# Designing a nanobody against Mut7-C ubiquitin

How can a nanobody grip a surface that mixes greasy side chains, charged groups and the exposed backbone of a strand? It must cover the first while finding partners for the others. That is the problem posed by this site on Mut7-C ubiquitin from Desulfallaceae, whose sequence here may be one domain of the protein.

Target: MSSTGIFSVDVDLGVVLAKLVKAPGYQKPKITVSLTGPVTICHLVDYLGIPREYISFVTVNSEKKDWASSLGPGDKIILFPYITGG

Starting nanobody: QVQLVESGGGLVQAGGSLRLSCAASRRTFIGSDMAWFRQAPGKEREFVAKITVSGLRTTYGDSVKGRFTISRDNAEYLVYLQMDSLKPEDTAVYYCAATRIITLSVSEEYFSYWGQGTQVTVSS

Here is the predicted structure of the unmutated complex.
Amino acid sequence: MSSTGIFSVDVDLGVVLAKLVKAPGYQKPKITVSLTGPVTICHLVDYLGIPREYISFVTVNSEKKDWASSLGPGDKIILFPYITGG
Amino acid sequence: QVQLVESGGGLVQAGGSLRLSCAASRRTFIGSDMAWFRQAPGKEREFVAKITVSGLRTTYGDSVKGRFTISRDNAEYLVYLQMDSLKPEDTAVYYCAATRIITLSVSEEYFSYWGQGTQVTVSS
Repeated sequence: MSSTGIFSVDVDLGVVLAKLVKAPGYQKPKITVSLTGPVTICHLVDYLGIPREYISFVTVNSEKKDWASSLGPGDKIILFPYITGG
Repeated sequence: QVQLVESGGGLVQAGGSLRLSCAASRRTFIGSDMAWFRQAPGKEREFVAKITVSGLRTTYGDSVKGRFTISRDNAEYLVYLQMDSLKPEDTAVYYCAATRIITLSVSEEYFSYWGQGTQVTVSS
């Protein structure tokens, strides 16, 4: 157990959103990141530098979550882009 | 192996300016938030400034806001601290630090890599 409250989460960005990541070293479809609470989904997205208007919704452990939701150890986060057309 | 090296410290008159540099190894720099801390004689080490991996967010200690500017050069793996309007109370050893932990905190416990420090002395 870390005395500093550090934990890891997995983020599935997909190919489309990965190309929009501004944070060097994080431009991959799937990443694992270390963080502390109370980092929220919006803090994580802003940290990666993904423009929020390109993200339709987010799930954490297969459950849709709002942007203010806090993250916890081992969370599996999926970002779903807006896809126009077919 | 040496991962972070500060330079640019020295003696400067109050009201003057100084620019510190931190050279980082690629492995330490890529994917990391970068920060400056300082420690004055007889005092605990304190946070000065942090810049996120993307360069889009900066955070400053209250005592240096408006006077100091942190920046990063991702092509050369360099971090800078531009220090303007220097005061005698800015006298300290300045340390470059790095972390891959995504956090809202500026506590030194979250920083994994540290330089040896460079001395800044501000005379009155």

Nothing is measured in the lab: every structure and outcome comes from computational prediction. Numbering runs sequentially along each chain, not by an antibody scheme. All mutations are in the binder, and each mutant is built from and compared with the incumbent, the best design so far.

## The binding loops around the target's helix

Problem: V53F, I102Y and E109N come together. Val53 touches target Ala23, Tyr26 and Tyr47; Ile102 touches target Val33, Leu35 and Tyr47; Glu109 grazes target Thr4. How should this mutant rank in predicted binding?

Solution: Far below the incumbent, the starting design. Phe53 adds target Leu48 and Tyr102 reaches target Val39 and His43, but contact with Val33 goes. The rings may be too bulky, though no mutation can be blamed individually.

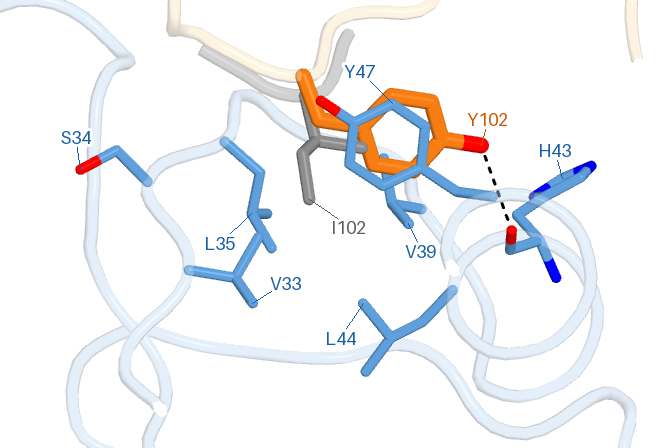
I102Y near target Val33, Leu35, His43 and Tyr47, with the old side chain gray, the new one orange and target residues blue. These views use one predicted model apiece and draw its polar contacts as dashes; a bond that most other predictions lack is treated as absent in the text.

Problem: Thr52, Val53 and Ile102 all rest against target Tyr47. Would T52L, V53E and I102H be expected to raise or lower binding?

Solution: Lower it, most likely by a lot. The mutant finds no reliable placement, so its contacts are unknown. Putting polar groups against a greasy surface is a plausible cause.

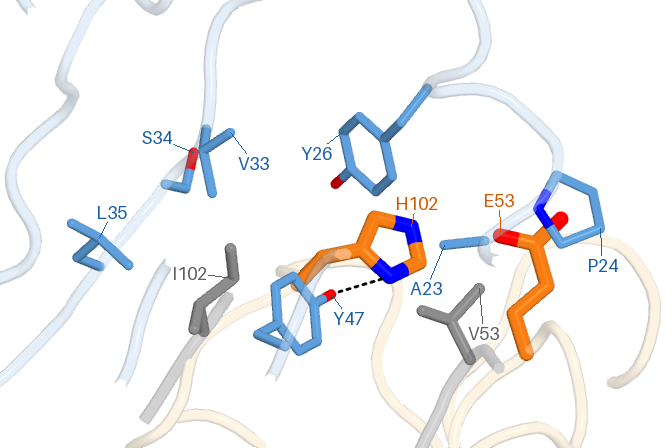
I102H and V53E with target Ala23, Tyr26, Leu35 and Tyr47.

Problem: Ile30 skims target Gly25, and Arg100 target Tyr26 and Ser34. Tyr110 touches target Thr4, Ile6 and Thr36, hydrogen-bonding to Thr4's backbone. Any predicted benefit from I30N, R100S and Y110R?

Solution: None; the set is a large liability. Asn30 meets target Pro24, and Arg110 keeps the hydrogen bond but loses its nonpolar contact with Thr4 and Ile6, which may contribute.

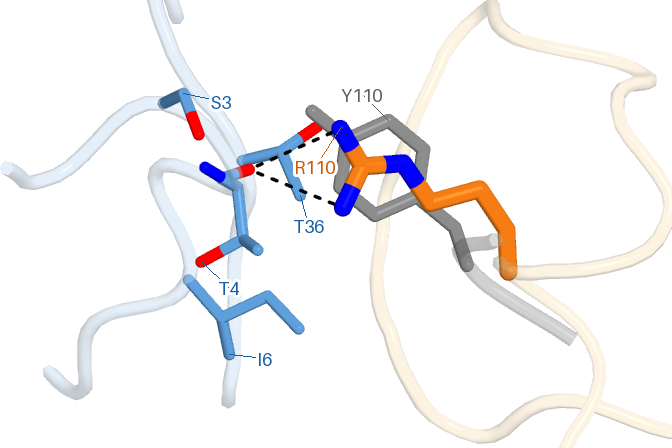
Y110R beside target Thr4, Ile6 and Thr36.

Problem: Gly31's backbone hydrogen-bonds to target Tyr26, Asp33 to target Tyr47, and Ile102 lies against target Val33, Leu35 and Tyr47. Where does a mutant with G31M, D33M and I102T rank?

Solution: Far below the incumbent in predicted binding. Met31 touches Tyr26, but Met33 has no lasting contact and Thr102 loses Val33. Thinner coverage of this patch may be responsible.

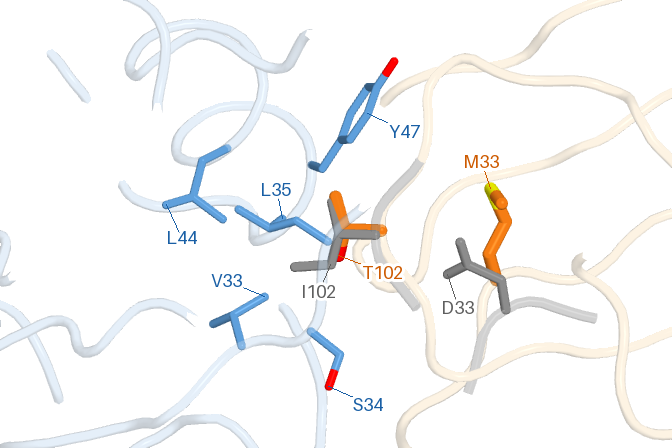
I102T and D33M near target Val33, Leu35 and Tyr47.

## The target's loops and their neighbors

Problem: Ser54 touches target Ala23, Thr103 hydrogen-bonds to target Thr36, and Leu104 touches target His43. Would S54V, T103F and L104Y raise or lower predicted binding?

Solution: Lower it sharply. Val54 adds target Lys22 and Tyr104 keeps His43, but Phe103 cannot make the side-chain hydrogen bond, one possible cost among several.

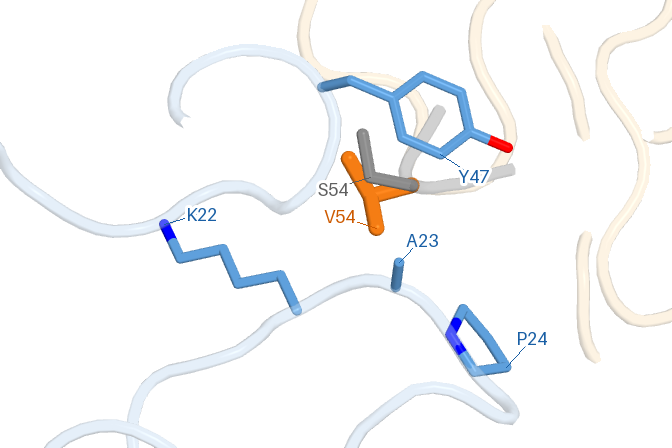
S54V beside target Lys22, Ala23 and Pro24.

Problem: Val53 sits among target Ala23, Tyr26 and Tyr47. Any binding benefit from V53L alone?

Solution: None; it is a large predicted liability. Leu53 loses Tyr47, and binder Gly31 loses its bond to Tyr26. Leucine is just as greasy but longer and differently branched, so shape probably matters here.

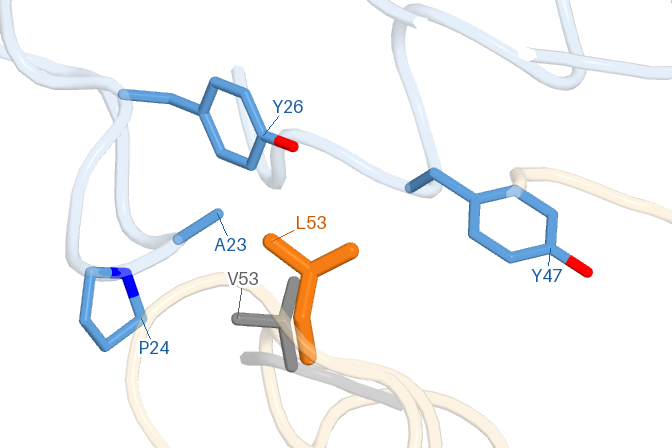
V53L with target Ala23, Tyr26 and Tyr47.

Problem: Asp33 both touches and hydrogen-bonds to target Tyr47. How should D33W rank in predicted binding?

Solution: Below the incumbent. Trp33 still touches Tyr47, but the hydrogen bond goes, and binder Val53 loses Tyr47 too. The large ring may disturb its neighbors' fit.

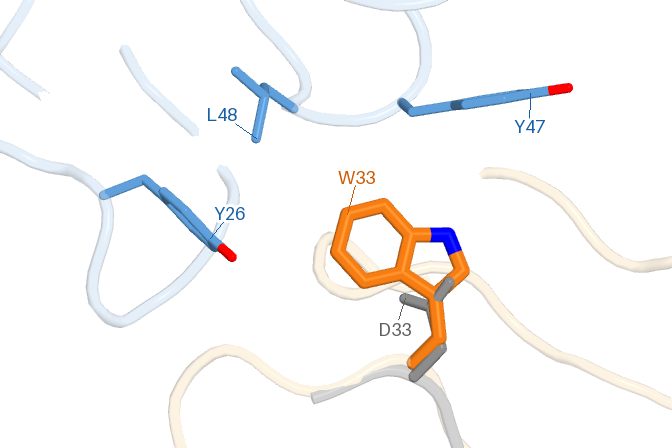
D33W near target Tyr26, Tyr47 and Leu48.

Problem: Leu56 brushes target Lys22 and Gly49, Ile101 touches target Ile6, Ser34 and Leu35, and Leu104 touches target His43. Which way would L56V, I101L and L104K be expected to move binding?

Solution: Steeply down, most likely. The mutant cannot be placed with confidence, so no contacts are available to explain the drop.

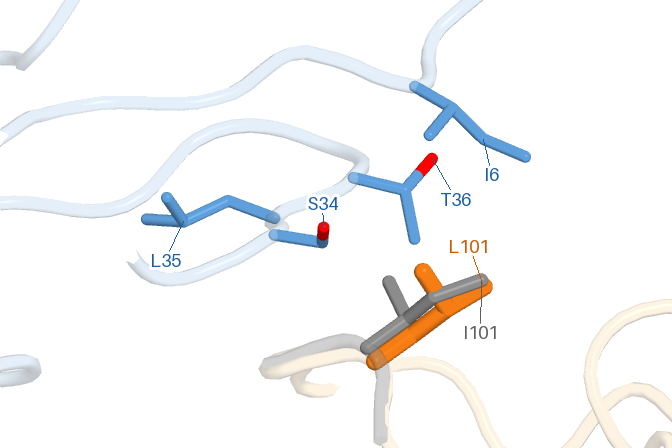
I101L with target Ile6, Ser34, Leu35 and Thr36.

## CDR3 along the target's strand

Problem: Ile102 pairs its backbone with target Ser34 and Thr36, while its side chain touches target Val33, Leu35 and Tyr47. Any benefit from I102V?

Solution: None; it is a predicted liability. Val102 keeps the same partners, though binder Gly31 loses its bond to target Tyr26. With one carbon fewer, valine probably fills the space less well.

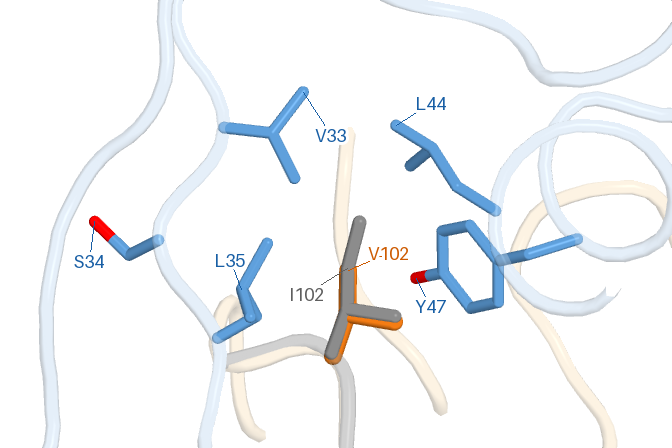
I102V against target Val33, Leu35 and Tyr47.

Problem: Leu104 leans on target His43. Where should L104N rank in predicted binding?

Solution: Below the incumbent. Asn104 hydrogen-bonds to His43 and to target Pro38's backbone, while binder Arg57 loses its salt bridge to target Asp46. New hydrogen bonds replace bonds to water, so they may not repay the lost nonpolar contact.

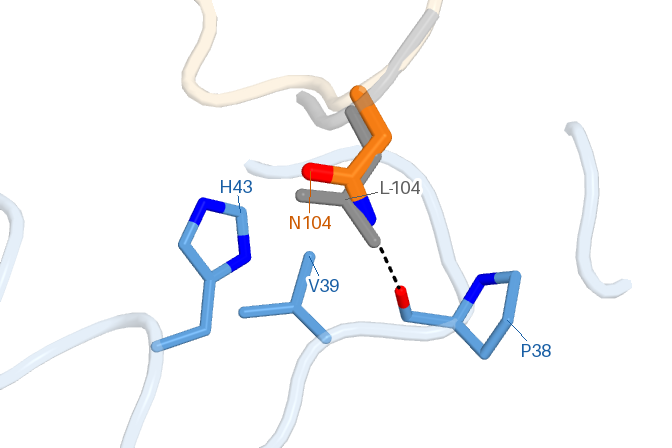
L104N beside target Pro38, Val39 and His43.

Problem: Tyr110 covers target Thr4, Ile6 and Thr36 and bonds to Thr4's backbone. Would Y110H raise or lower predicted binding?

Solution: Lower it greatly. His110 keeps only Thr36. The smaller ring apparently gives up contacts without enough gain elsewhere to compensate.

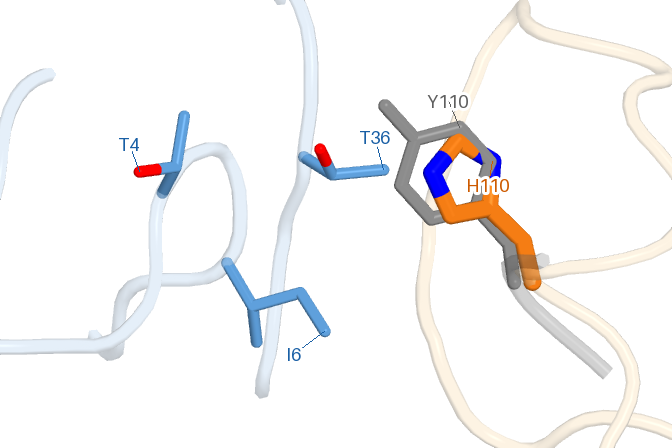
Y110H with target Thr4, Ile6 and Thr36.

Problem: Ile102 touches target Val33, Leu35 and Tyr47, Thr103 hydrogen-bonds to target Thr36, and Tyr110 covers target Thr4, Ile6 and Thr36. Any benefit from I102M, T103S and Y110L?

Solution: Yes, a predicted benefit, and this mutant becomes the incumbent. Met102 keeps the old partners and adds target Val39, His43 and Leu44. Ser103 retains the hydrogen bond, while Leu110 hardly meets the target. Methionine's flexible reach may outweigh that loss, but this mutant cannot apportion credit.

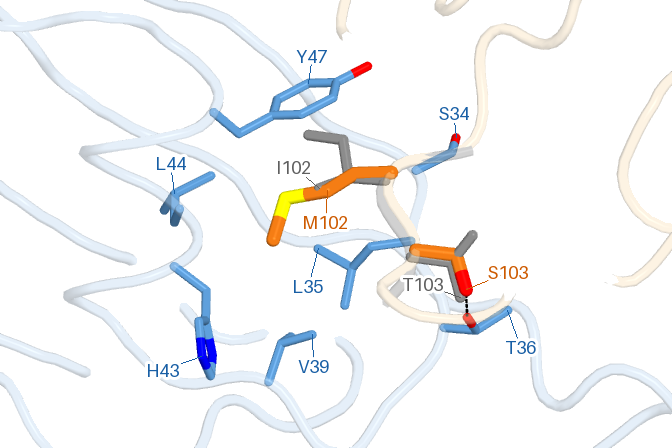
I102M and T103S with target Leu35, Thr36, Val39, His43, Leu44 and Tyr47.

## The interface center and rim

Problem: In the new incumbent, Ser54 touches target Lys22 and Ala23. How should S54G rank in predicted binding?

Solution: Below the incumbent. Gly54 makes a backbone hydrogen bond with target Tyr47 but gives up those contacts, and binder Asp33 loses its bond to Tyr47. Glycine may also loosen the loop.

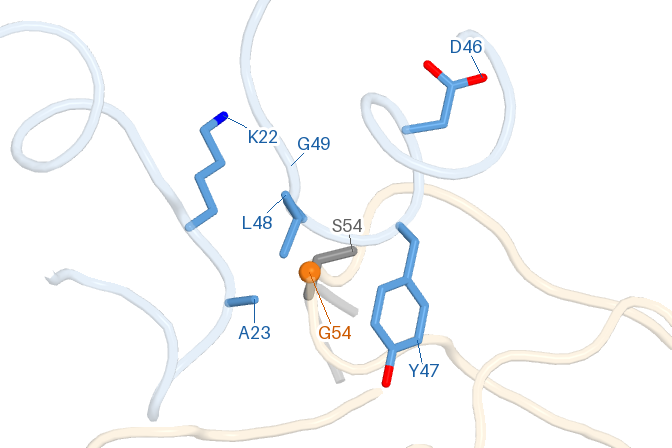
S54G near target Lys22, Ala23 and Tyr47.

Problem: Met102 spans target Val33, Leu35, Val39, His43, Leu44 and Tyr47. Would M102I, keeping Ser103 and Leu110, be expected to raise or lower binding?

Solution: Lower it, most likely by a lot. Ile102 misses Val39, His43 and Leu44, and binder Ser103 loses its bond to target Thr36. This isolates methionine's importance, probably through its reach to the helix.

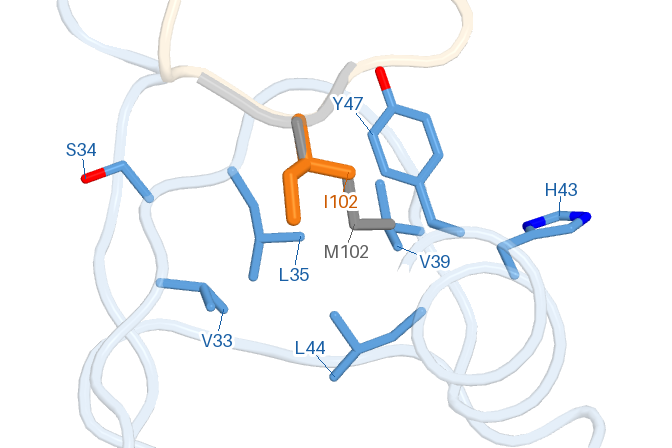
M102I with target Leu35, Val39, His43, Leu44 and Tyr47.

Problem: Gly31 now makes a backbone hydrogen bond with target Pro24. Any binding benefit from G31R?

Solution: Yes, a predicted benefit, and Arg31 is carried forward in the new incumbent. It keeps that bond and lies against target Gly25 and Tyr26, while binder Val53 and framework Asn74 gain Pro24. Better coverage of this loop seems to outweigh the like charge of nearby target Lys28 and binder Asp33's lost hold on target Tyr47.

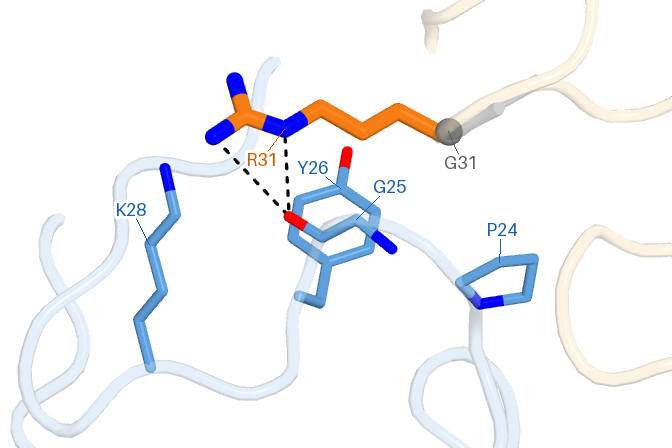
G31R with target Pro24, Gly25, Tyr26 and Lys28.

Problem: Ser54 touches target Ala23, Leu56 touches target Lys22 and Gly49, and Ser103 hydrogen-bonds to target Thr36. Where does a mutant with S54V, L56I and S103D rank?

Solution: Far below the incumbent in predicted binding. Val54 gains neighbors, but Ile56 drifts out of contact and Asp103 touches Thr36 without bonding to it. An unpartnered charge there may be costly, though the effects are not separated.

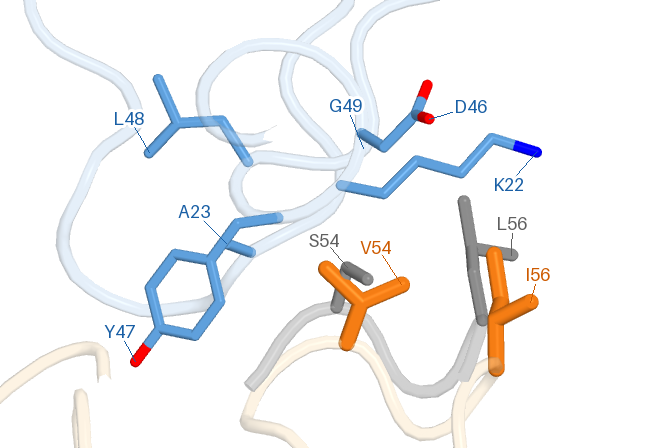
S54V and L56I near target Lys22, Ala23, Leu48 and Gly49.

Problem: Ile30 touches target Pro24, Val53 touches target Ala23, Pro24 and Tyr47, and Arg57 forms a salt bridge with target Asp46. Would I30V, V53M and R57Y raise or lower predicted binding?

Solution: Lower it sharply. Val30 keeps Pro24 and Met53 adds target Tyr26, but Tyr57 cannot form the salt bridge, and binder Arg31 loses its hold on Pro24 and Tyr26. Either loss could contribute.

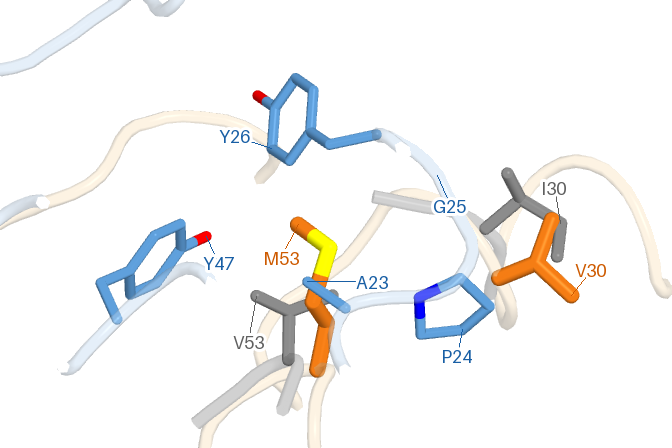
V53M and I30V with target Ala23, Pro24, Tyr26 and Tyr47.

Problem: With Arg31 present, Met102 touches target Leu35, Val39, His43, Leu44 and Tyr47. Any benefit from M102I in this setting?

Solution: None; it is a large predicted liability. Ile102 picks up target Val33 but again misses Val39, His43 and Leu44, suggesting that the longer reach still matters.

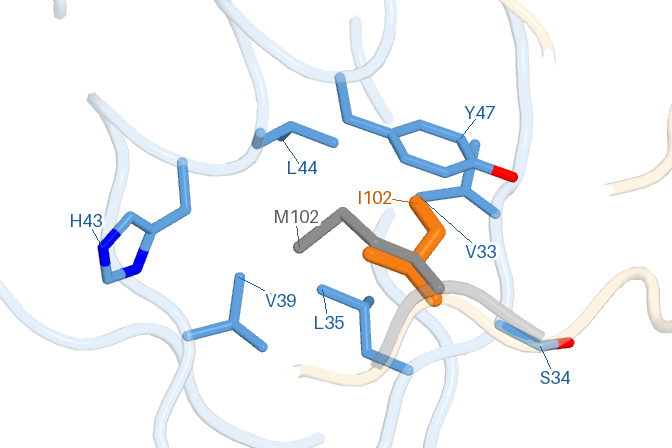
M102I with target Val33, Leu35, Val39, His43 and Leu44.

Problem: Ser54 touches target Ala23, Leu56 touches target Lys22 and Gly49, and Leu110 grazes target Thr36. How should S54M, L56F and L110H together rank in predicted binding?

Solution: Far below the incumbent, with no trustworthy bound arrangement. Crowding in CDR2 is possible, but there are no contacts to confirm it.

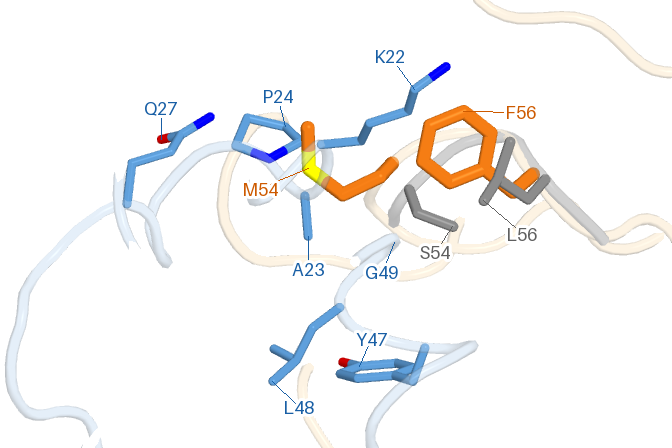
S54M and L56F near target Lys22, Ala23 and Gly49, with the mutant laid onto the incumbent's pose.

## What this target wants

The best design carries G31R, I102M, T103S and Y110L. It is predicted to bind far better than the start, with a confidently modelled interface.

Final nanobody: QVQLVESGGGLVQAGGSLRLSCAASRRTFIRSDMAWFRQAPGKEREFVAKITVSGLRTTYGDSVKGRFTISRDNAEYLVYLQMDSLKPEDTAVYYCAATRIMSLSVSEELFSYWGQGTQVTVSS

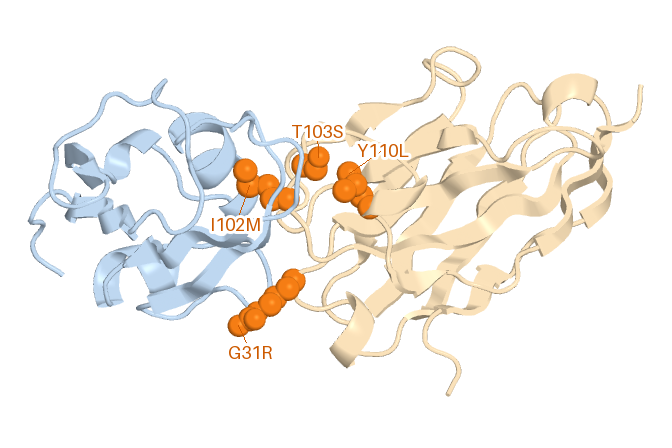
The whole final complex, with the target pale blue, the binder pale orange and side chains that differ from the start as orange spheres.

At the center, the predictions favor a long, flexible, nonpolar side chain at binder position 102. Methionine reaches target Leu35, Val39, His43, Leu44 and Tyr47 while its backbone pairs with target Ser34 and Thr36. Around it, the favored design has nonpolar Ile101 and Leu104, and a small hydroxyl side chain at 103 for target Thr36.

At the rim, they favor binder Arg31 along target Gly25 and Tyr26, compact Val53 between target Ala23 and Tyr47, and serine over glycine at 54. Binder Arg57 keeps its salt bridge to target Asp46, although its value is never tested alone.

The predictions argue against shortening binder residue 102, and against leucine at 53, tryptophan at 33, asparagine at 104 and histidine at 110. Extra contacts or hydrogen bonds are not enough in themselves, since several mutants gain them and still fall in predicted binding.